Mutating a nanobody against an archaeal DUF3850 protein

The target is a DUF3850 domain-containing protein from an archaeon, possibly just one domain of it: MIIHELKTVNPYFNDIWNRIKNFDVRLNDRDFKVNDYVLLREFDPTTLNKYLFREILCRIYYIFKDSKFLKKNIIIIGIHIIEKVRLK

The starting nanobody, numbered sequentially like the target, is: DVQLVESGGGLVQAGGSLGLSCAASGTISKVNFMGWYRQAPGKQREMVATSFSNGYTEYADSAKGRFTISRDNAKNTVYLQMNSLKPEDTAVYYCNYVAIYPRRPVKQYWGQGTQVTVSS

The predicted pose of the binder on its target:
């Protein structure tokens, strides 16, 4: 099983959590494939610089990369939520 | 760490049935995947069925309609009921546990494997 652990900042994390968006935009820094899993871990990159208390387990259903409409090395992954997790 | 104890493998005639079980112990995570993979000689290990801690299940196409995964969360045990077995199902079957711990890297654990042999 392939699971990609991803730091995910707000508001994008919260938008996925609330099912407002079903995709994630990031650097293509690993071998993302359709049907791989992703674990989105809520992260505060500011003065806290740490993981927060929510996680979203998803499956990749779509990959968009290597397009003239994207900056080099940017990937968009379409995701379906499997489970939302609160740590507190 | 998580320890996995598999049981239920063996020899069965084509068209027969066999049940596998796998019990997990140790540092059990609240969010986890438990499932079955198989590996035939000369082939890559492939997913057969996966049970998520929230009750969601997934099956390989080759297993749909013939195999049923279930779990007992109180015992941290996963079961695979295999029906209408074919010689092509002959493989070593491995229990897989994927632990999602709060704020820690994801960990995967594997059982020792149990042989399933389906004779024609």

All the structures and binding outcomes here come from computation, and none has been measured.

What happens when proline 105, in the binder's CDR3 loop, is mutated to tyrosine? Computed binding goes down sharply, and the parent sequence, meaning the best design so far, stays in place. Pro105 only grazes the target's Glu5 and Arg41, yet the mutant has no reliable docked position. Proline restricts the backbone, so its job may be to shape the loop.

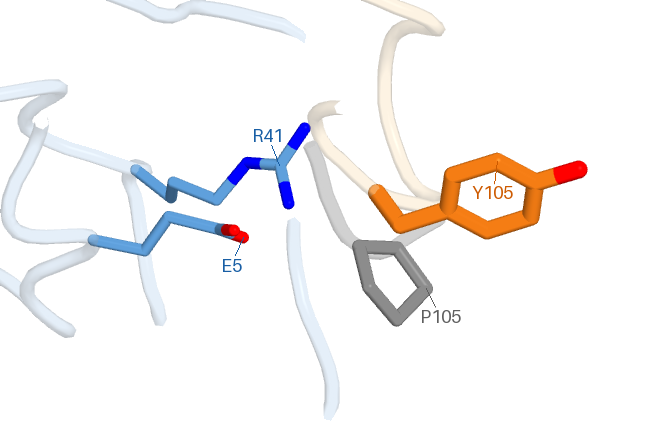
Proline 105 to tyrosine near Glu5 and Arg41, with the old side chain gray, the new one orange and target residues blue. In every panel, a dashed line is a polar contact in that particular model; the text counts only contacts that most of the models share.

How about proline 105 to arginine? This is predicted to be strongly deleterious. Arginine could in principle pair with the target's Glu5, but the complex again cannot be placed with confidence. Two very different side chains giving the same result suggests that the proline itself matters.

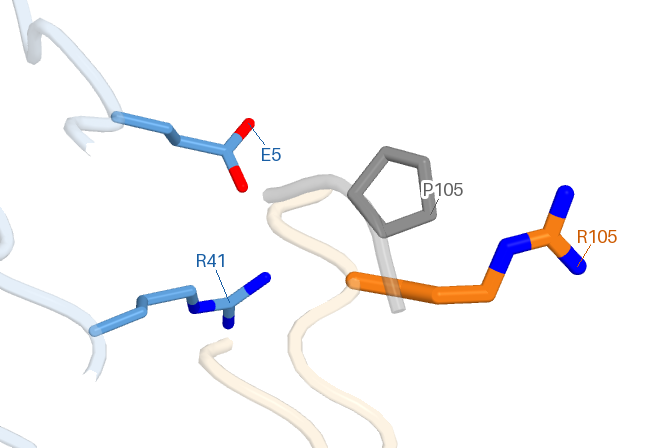
Proline 105 to arginine, laid onto the parent's pose beside target Glu5 and Arg41.

What does the neighboring CDR3 mutation, valine 106 to threonine, do? It is expected to hurt. Threonine keeps valine's packing and backbone hydrogen bond with the target's Glu5 and adds another hydrogen bond to it, while the binder's Ile100 loses touch with target Leu57. The new bond may not repay the cost of taking a hydroxyl out of water.

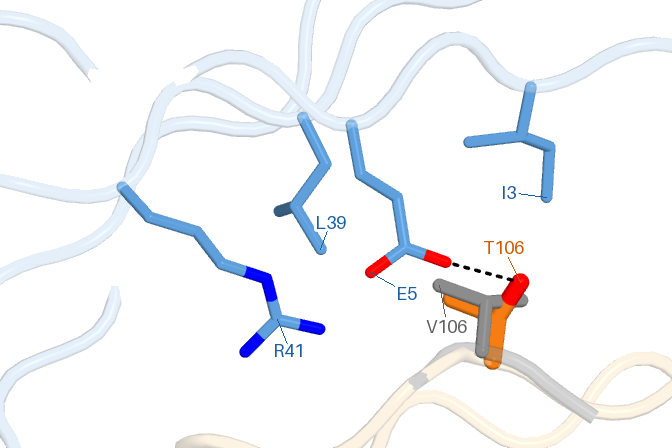
Valine 106 to threonine, with target Ile3, Glu5, Leu39 and Arg41.

And isoleucine 100 to proline, earlier in CDR3? The mutant underperforms in silico. Ile100 rests against the target's Leu39 and Leu57. Proline gives up that hydrophobic contact and makes a backbone hydrogen bond to target Arg41, while the binder's Tyr101 loses its own. One bond merely replaces another, which probably leaves the lost packing uncompensated.

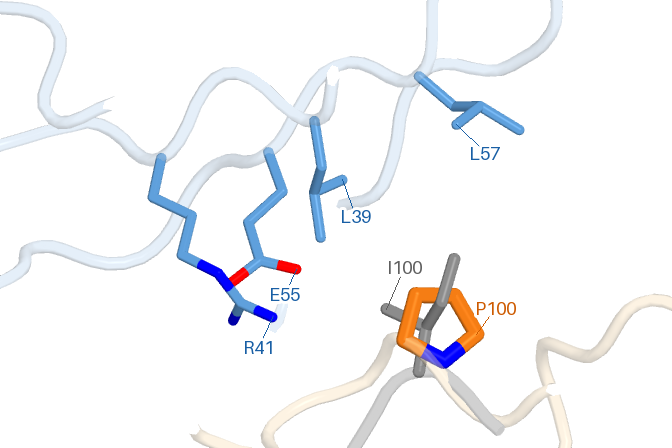
Isoleucine 100 to proline among target Leu39, Arg41, Glu55 and Leu57.

How does valine 98 to phenylalanine, at the base of CDR3, fare? It is predicted to diminish binding. Valine touches the target's Met1, whereas the ring reaches both Met1 and Ile3, and the binder's Val106 also gains contact with Ile3. The extra packing does not explain the decline, though the larger side chain may be a strained fit.

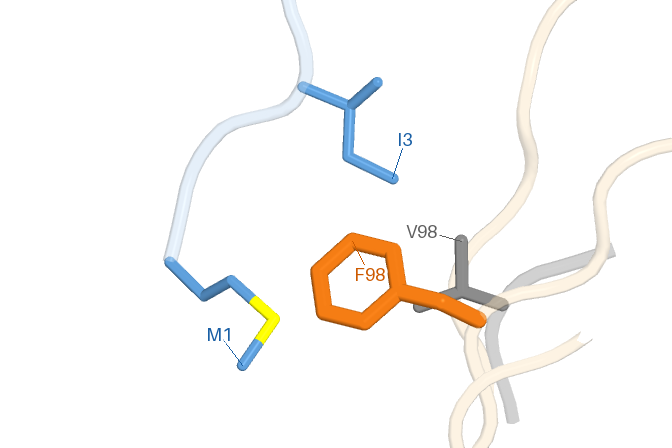
Valine 98 to phenylalanine next to target Met1 and Ile3.

What if phenylalanine 52 to tyrosine, in CDR2, comes with proline 105 to asparagine? Computed binding drops steeply, and no dependable arrangement of the two proteins emerges. In the parent sequence, Phe52 lies on a hydrophobic patch made of the target's Tyr37, Leu57 and Ile82. A hydroxyl might be unwelcome there, but losing Pro105 could account for the whole result.

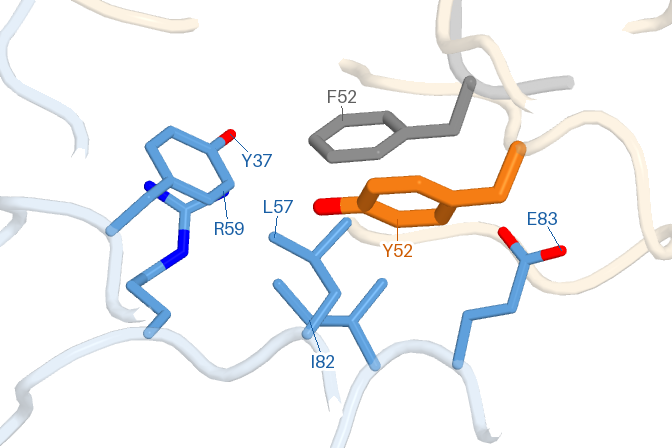
Phenylalanine 52 to tyrosine, with target Tyr37, Leu57, Arg59, Ile82 and Glu83.

The next step combines valine 31 to threonine in CDR1, isoleucine 100 to proline and proline 105 to isoleucine, so what is the net effect? The trio is expected to hurt badly. Val31 normally leans on the target's Val85, but the mutant's docking is too uncertain to read contacts from. With two already suspect CDR3 changes present, we learn little about threonine.

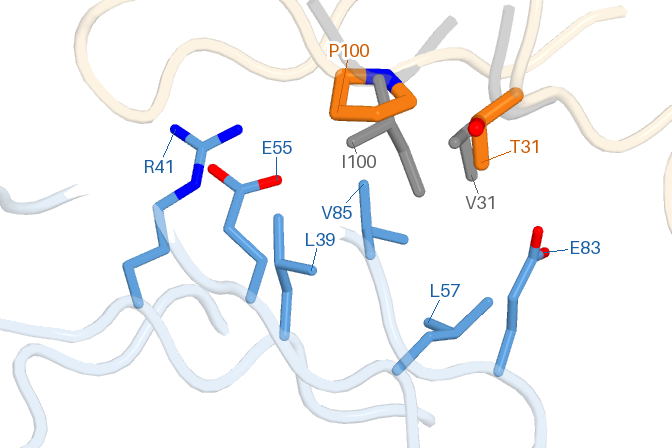
Isoleucine 100 to proline and valine 31 to threonine, laid onto the parent's pose near target Leu39, Leu57, Glu83 and Val85.

What comes of pairing serine 29 to proline in CDR1 with arginine 103 to glycine in CDR3? The pair is predicted to be roughly neutral and is not kept. Neither residue at position 29 engages the target steadily. Glycine gives up Arg103's hydrogen bond to the backbone of target Leu52 and its packing on Phe53, so those contacts may be worth little, unless the proline offsets their loss.

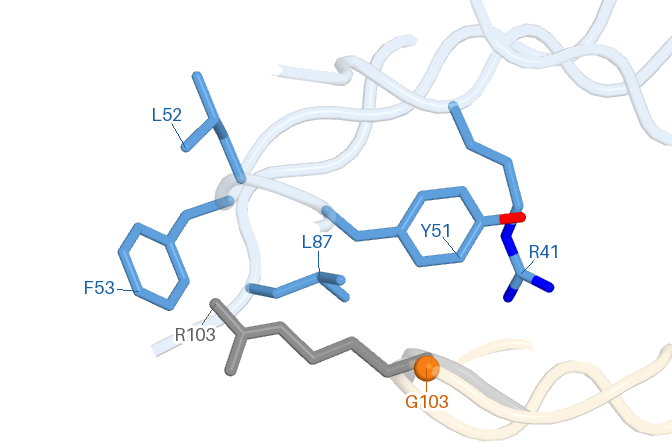
Arginine 103 to glycine, with target Arg41, Tyr51, Leu52, Phe53 and Leu87.

What about glutamate 58 to glutamine in CDR2? Computed binding goes up, and this mutant becomes the parent sequence. Glutamine retains the hydrogen bond to the target's Tyr37 but gives up a salt bridge with Arg59, which now hydrogen bonds to the binder's Tyr56. Perhaps the charged pair was not covering the cost of shedding water, and neutral partners suit this spot better.

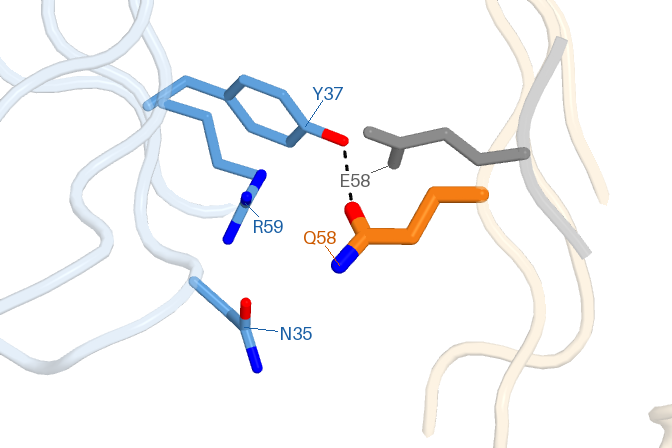
Glutamate 58 to glutamine beside target Asn35, Tyr37 and Arg59.

Where do threonine 50 to tyrosine, in CDR2, and proline 105 to glycine take us? Together they are predicted to diminish binding severely, leaving no trustworthy model of the complex. Thr50 sits against the target's Met1, where a ring could be crowded. However, every replacement of Pro105 has ended this way, so the tyrosine cannot be judged separately.

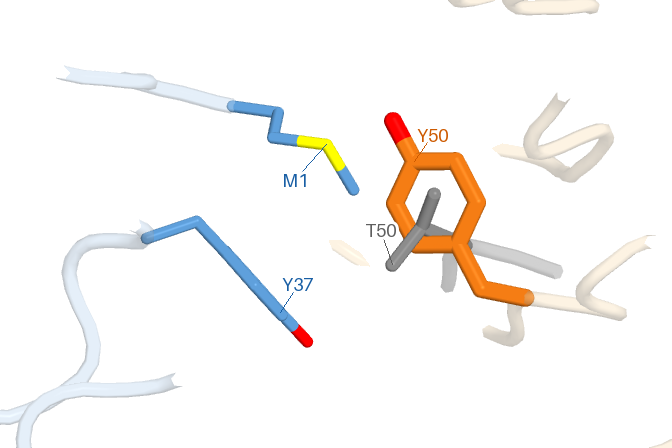
Threonine 50 to tyrosine near target Met1 and Tyr37.

How does the design respond to isoleucine 100 to valine plus arginine 103 to lysine? It underperforms in silico by a wide margin. The shorter valine touches the target's Leu39 instead of Leu57. Lysine still lies against target Phe53 and Leu87 but lacks arginine's hydrogen bonds to the backbone of Tyr51 and Leu52. Since the earlier glycine at 103 was tolerated, those bonds alone seem an unlikely explanation.

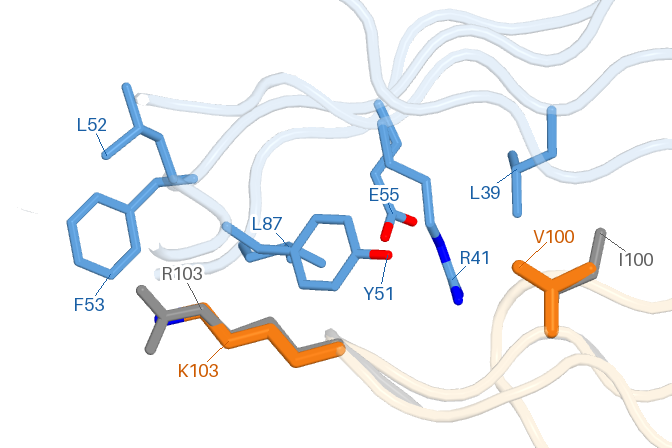
Arginine 103 to lysine and isoleucine 100 to valine, with target Leu39, Tyr51, Leu52, Phe53 and Leu87.

What follows from glutamine 58 to serine together with arginine 104 to lysine in CDR3? The combination is predicted to be beneficial, and both mutations enter the parent sequence. Position 58 switches its hydrogen bond from the target's Tyr37 to Arg59, still without carrying a charge. Lys104 holds target Arg41 through its backbone, just as arginine did. This step cannot apportion the credit.

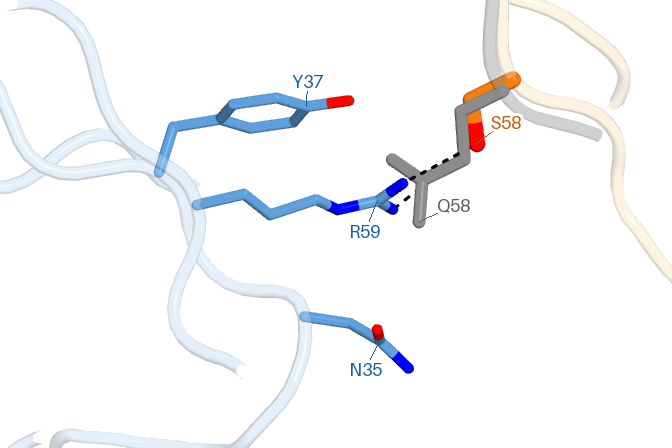
Glutamine 58 to serine, with target Asn35, Tyr37 and Arg59.

What is the effect of tyrosine 56 to tryptophan in CDR2? It is expected to hurt considerably. Tyrosine packs against the target's Tyr37 and Ile82 and hydrogen bonds to Arg59. Tryptophan lies against Tyr37 and Arg59 but loses both the bond and the Ile82 contact, and the binder's Val31 comes away from target Val85. In this setting, the larger ring seems to seat poorly.

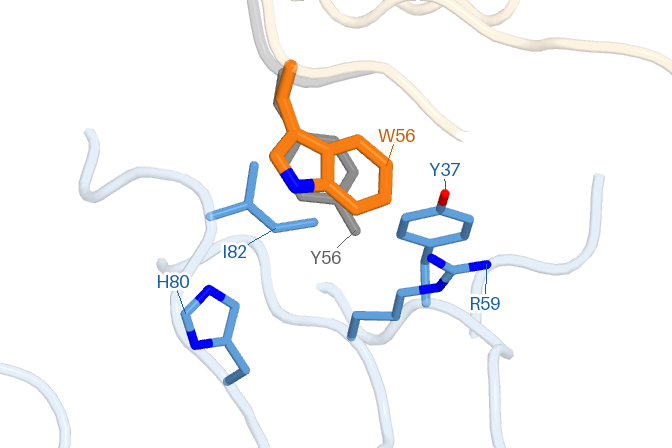
Tyrosine 56 to tryptophan among target Tyr37, Arg59, His80 and Ile82.

Back in CDR3, what does arginine 103 to tyrosine bring? It is predicted to boost binding and is carried forward. Tyrosine preserves the hydrogen bond to the backbone of target Leu52 and the contact with Leu87. It drops Phe53 and trades a hydrogen bond to Tyr51 for packing against that residue. A ring that also donates a hydrogen bond plausibly suits these largely hydrophobic surroundings better than a flexible, charged chain.

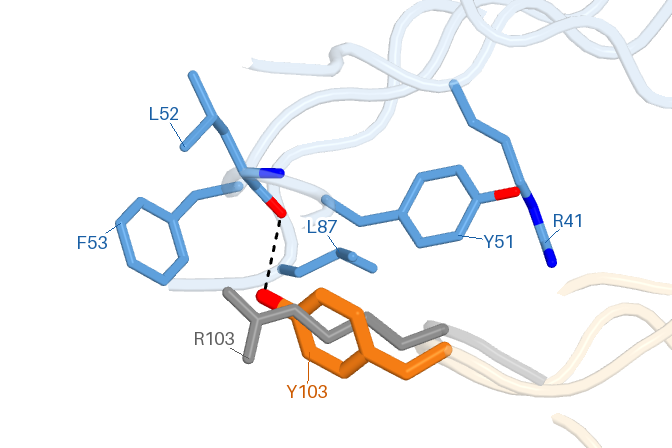
Arginine 103 to tyrosine near target Arg41, Tyr51, Leu52, Phe53 and Leu87.

What if position 58 goes back, serine 58 to glutamine? Computed binding goes down, so serine stays. Glutamine loses the hydrogen bond to the target's Arg59 and only brushes Tyr37, while the binder's Tyr56 also slips off target Tyr37. With tyrosine at 56, the smaller serine appears to be the better fit.

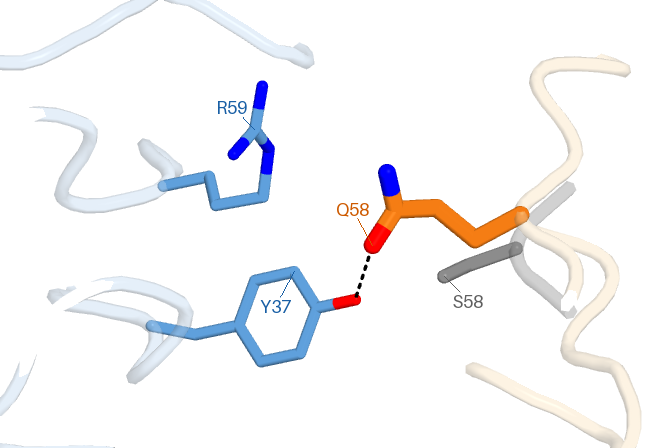
Serine 58 to glutamine beside target Tyr37 and Arg59.

How do isoleucine 100 to lysine and lysine 104 to aspartate work together? They are predicted to be highly deleterious. Ile100 makes only light contact in this parent sequence. Lysine forms a salt bridge with the target's Glu55 but also brings its positive charge close to Arg41. Asp104 disengages from the target, and the backbone hydrogen bonds from positions 101 and 104 to Arg41 both disappear, probably outweighing the new bridge.

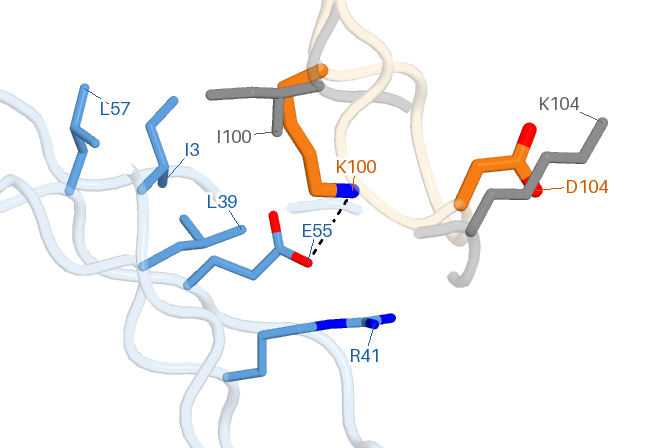
Isoleucine 100 to lysine and lysine 104 to aspartate, with target Ile3, Leu39, Arg41, Glu55 and Leu57.

What happens when valine 31 to arginine, tyrosine 56 to tryptophan and serine 58 to glutamine arrive at once? The triple mutant outperforms in silico and becomes the parent sequence. Arg31 keeps valine's contact with the target's Val85 and adds salt bridges to Glu55 and Glu83. Trp56 loses the hydrogen bond to target Arg59 but covers Tyr37, Arg59 and, this time, Ile82, while Gln58 makes only glancing contacts. Those two mutations each lowered computed binding alone, so Arg31 is the likeliest source of the gain, although it is never tested by itself and the three may cooperate.

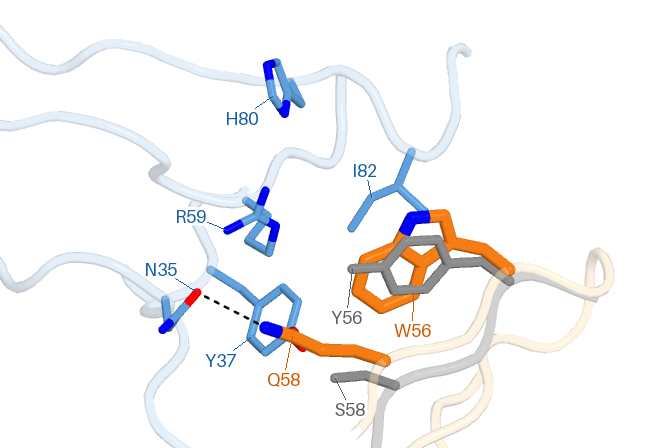
Tyrosine 56 to tryptophan and serine 58 to glutamine, with target Asn35, Tyr37, Arg59, His80 and Ile82.

What does tyrosine 101 to arginine do in CDR3? Computed binding is about unchanged, and the parent sequence keeps its tyrosine. Both residues hydrogen bond to the target's Arg41 through their backbone, which is likely why the side chain makes little difference.

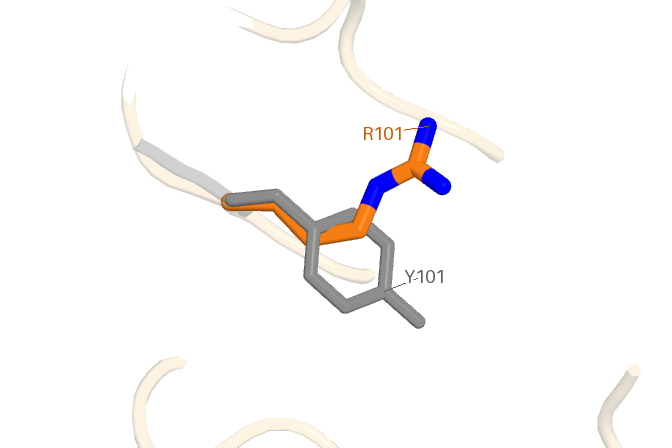
Tyrosine 101 to arginine, with no target residue near enough to be drawn.

And what of arginine 31 to glutamine with phenylalanine 33 to tyrosine, both in CDR1? Computed binding falls a long way. Glutamine loses the salt bridges to the target's Glu55 and Glu83. Tyr33 stays on target Met1 and Leu57 and gains a hydrogen bond to Glu83, but it leaves target Tyr37, as does the binder's Trp56. The result fits an important role for Arg31, though the added hydroxyl may share the blame.

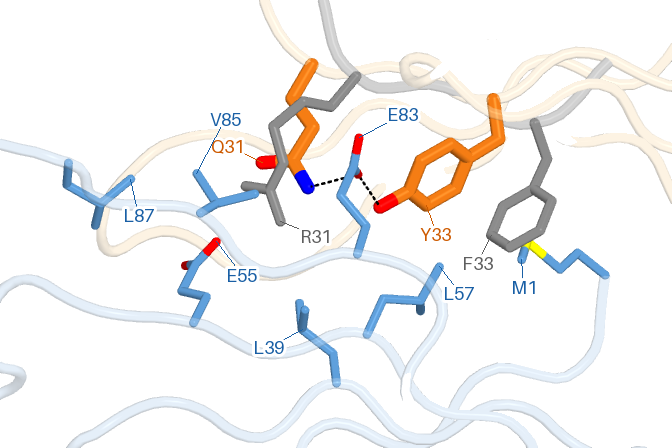
Phenylalanine 33 to tyrosine and arginine 31 to glutamine, with target Met1, Glu55, Leu57, Glu83 and Val85.

The best design overall is the one produced by the step that introduced Arg31. It differs from the start at Arg31, Trp56, Gln58, Tyr103 and Lys104, has a confidently modelled interface and far outperforms the starting nanobody in silico.

Its sequence is: DVQLVESGGGLVQAGGSLGLSCAASGTISKRNFMGWYRQAPGKQREMVATSFSNGWTQYADSAKGRFTISRDNAKNTVYLQMNSLKPEDTAVYYCNYVAIYPYKPVKQYWGQGTQVTVSS

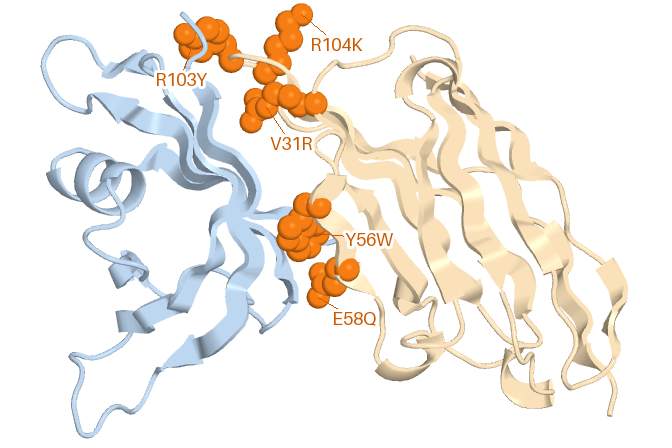
The whole final complex, with the target pale blue, the binder pale orange and side chains that differ from the start as orange spheres.

So what does this target want from a binder? The predictions favor hydrophobic cover for its exposed strands, with the binder's Phe33, Phe52, Trp56 and Ile100 spread over target Tyr37, Leu57 and Ile82. The target's Met1 is surrounded by binder Phe33, Thr50 and Val98, and its backbone hydrogen bonds to framework Tyr37 and to Gln108. The binder's Asn54 similarly holds the backbone of target Ile82.

Around that core, the predictions favor a positive side chain at binder position 31 for the target's Glu55 and Glu83, tyrosine at 103 for Tyr51, Leu52 and Leu87, and an uncharged polar residue at 58 near Arg59. They also favor a CDR3 that keeps Pro105 and presents the backbone of positions 101 and 104 to target Arg41, and that of Val106 to Glu5.

The changes they discourage are replacing Pro105 or Ile100, enlarging Val98 to a ring, putting threonine at 106, and installing Trp56 without its accompanying mutations. In these models, an added hydrogen bond or salt bridge is a poor bargain when existing packing or backbone bonds are lost along the way.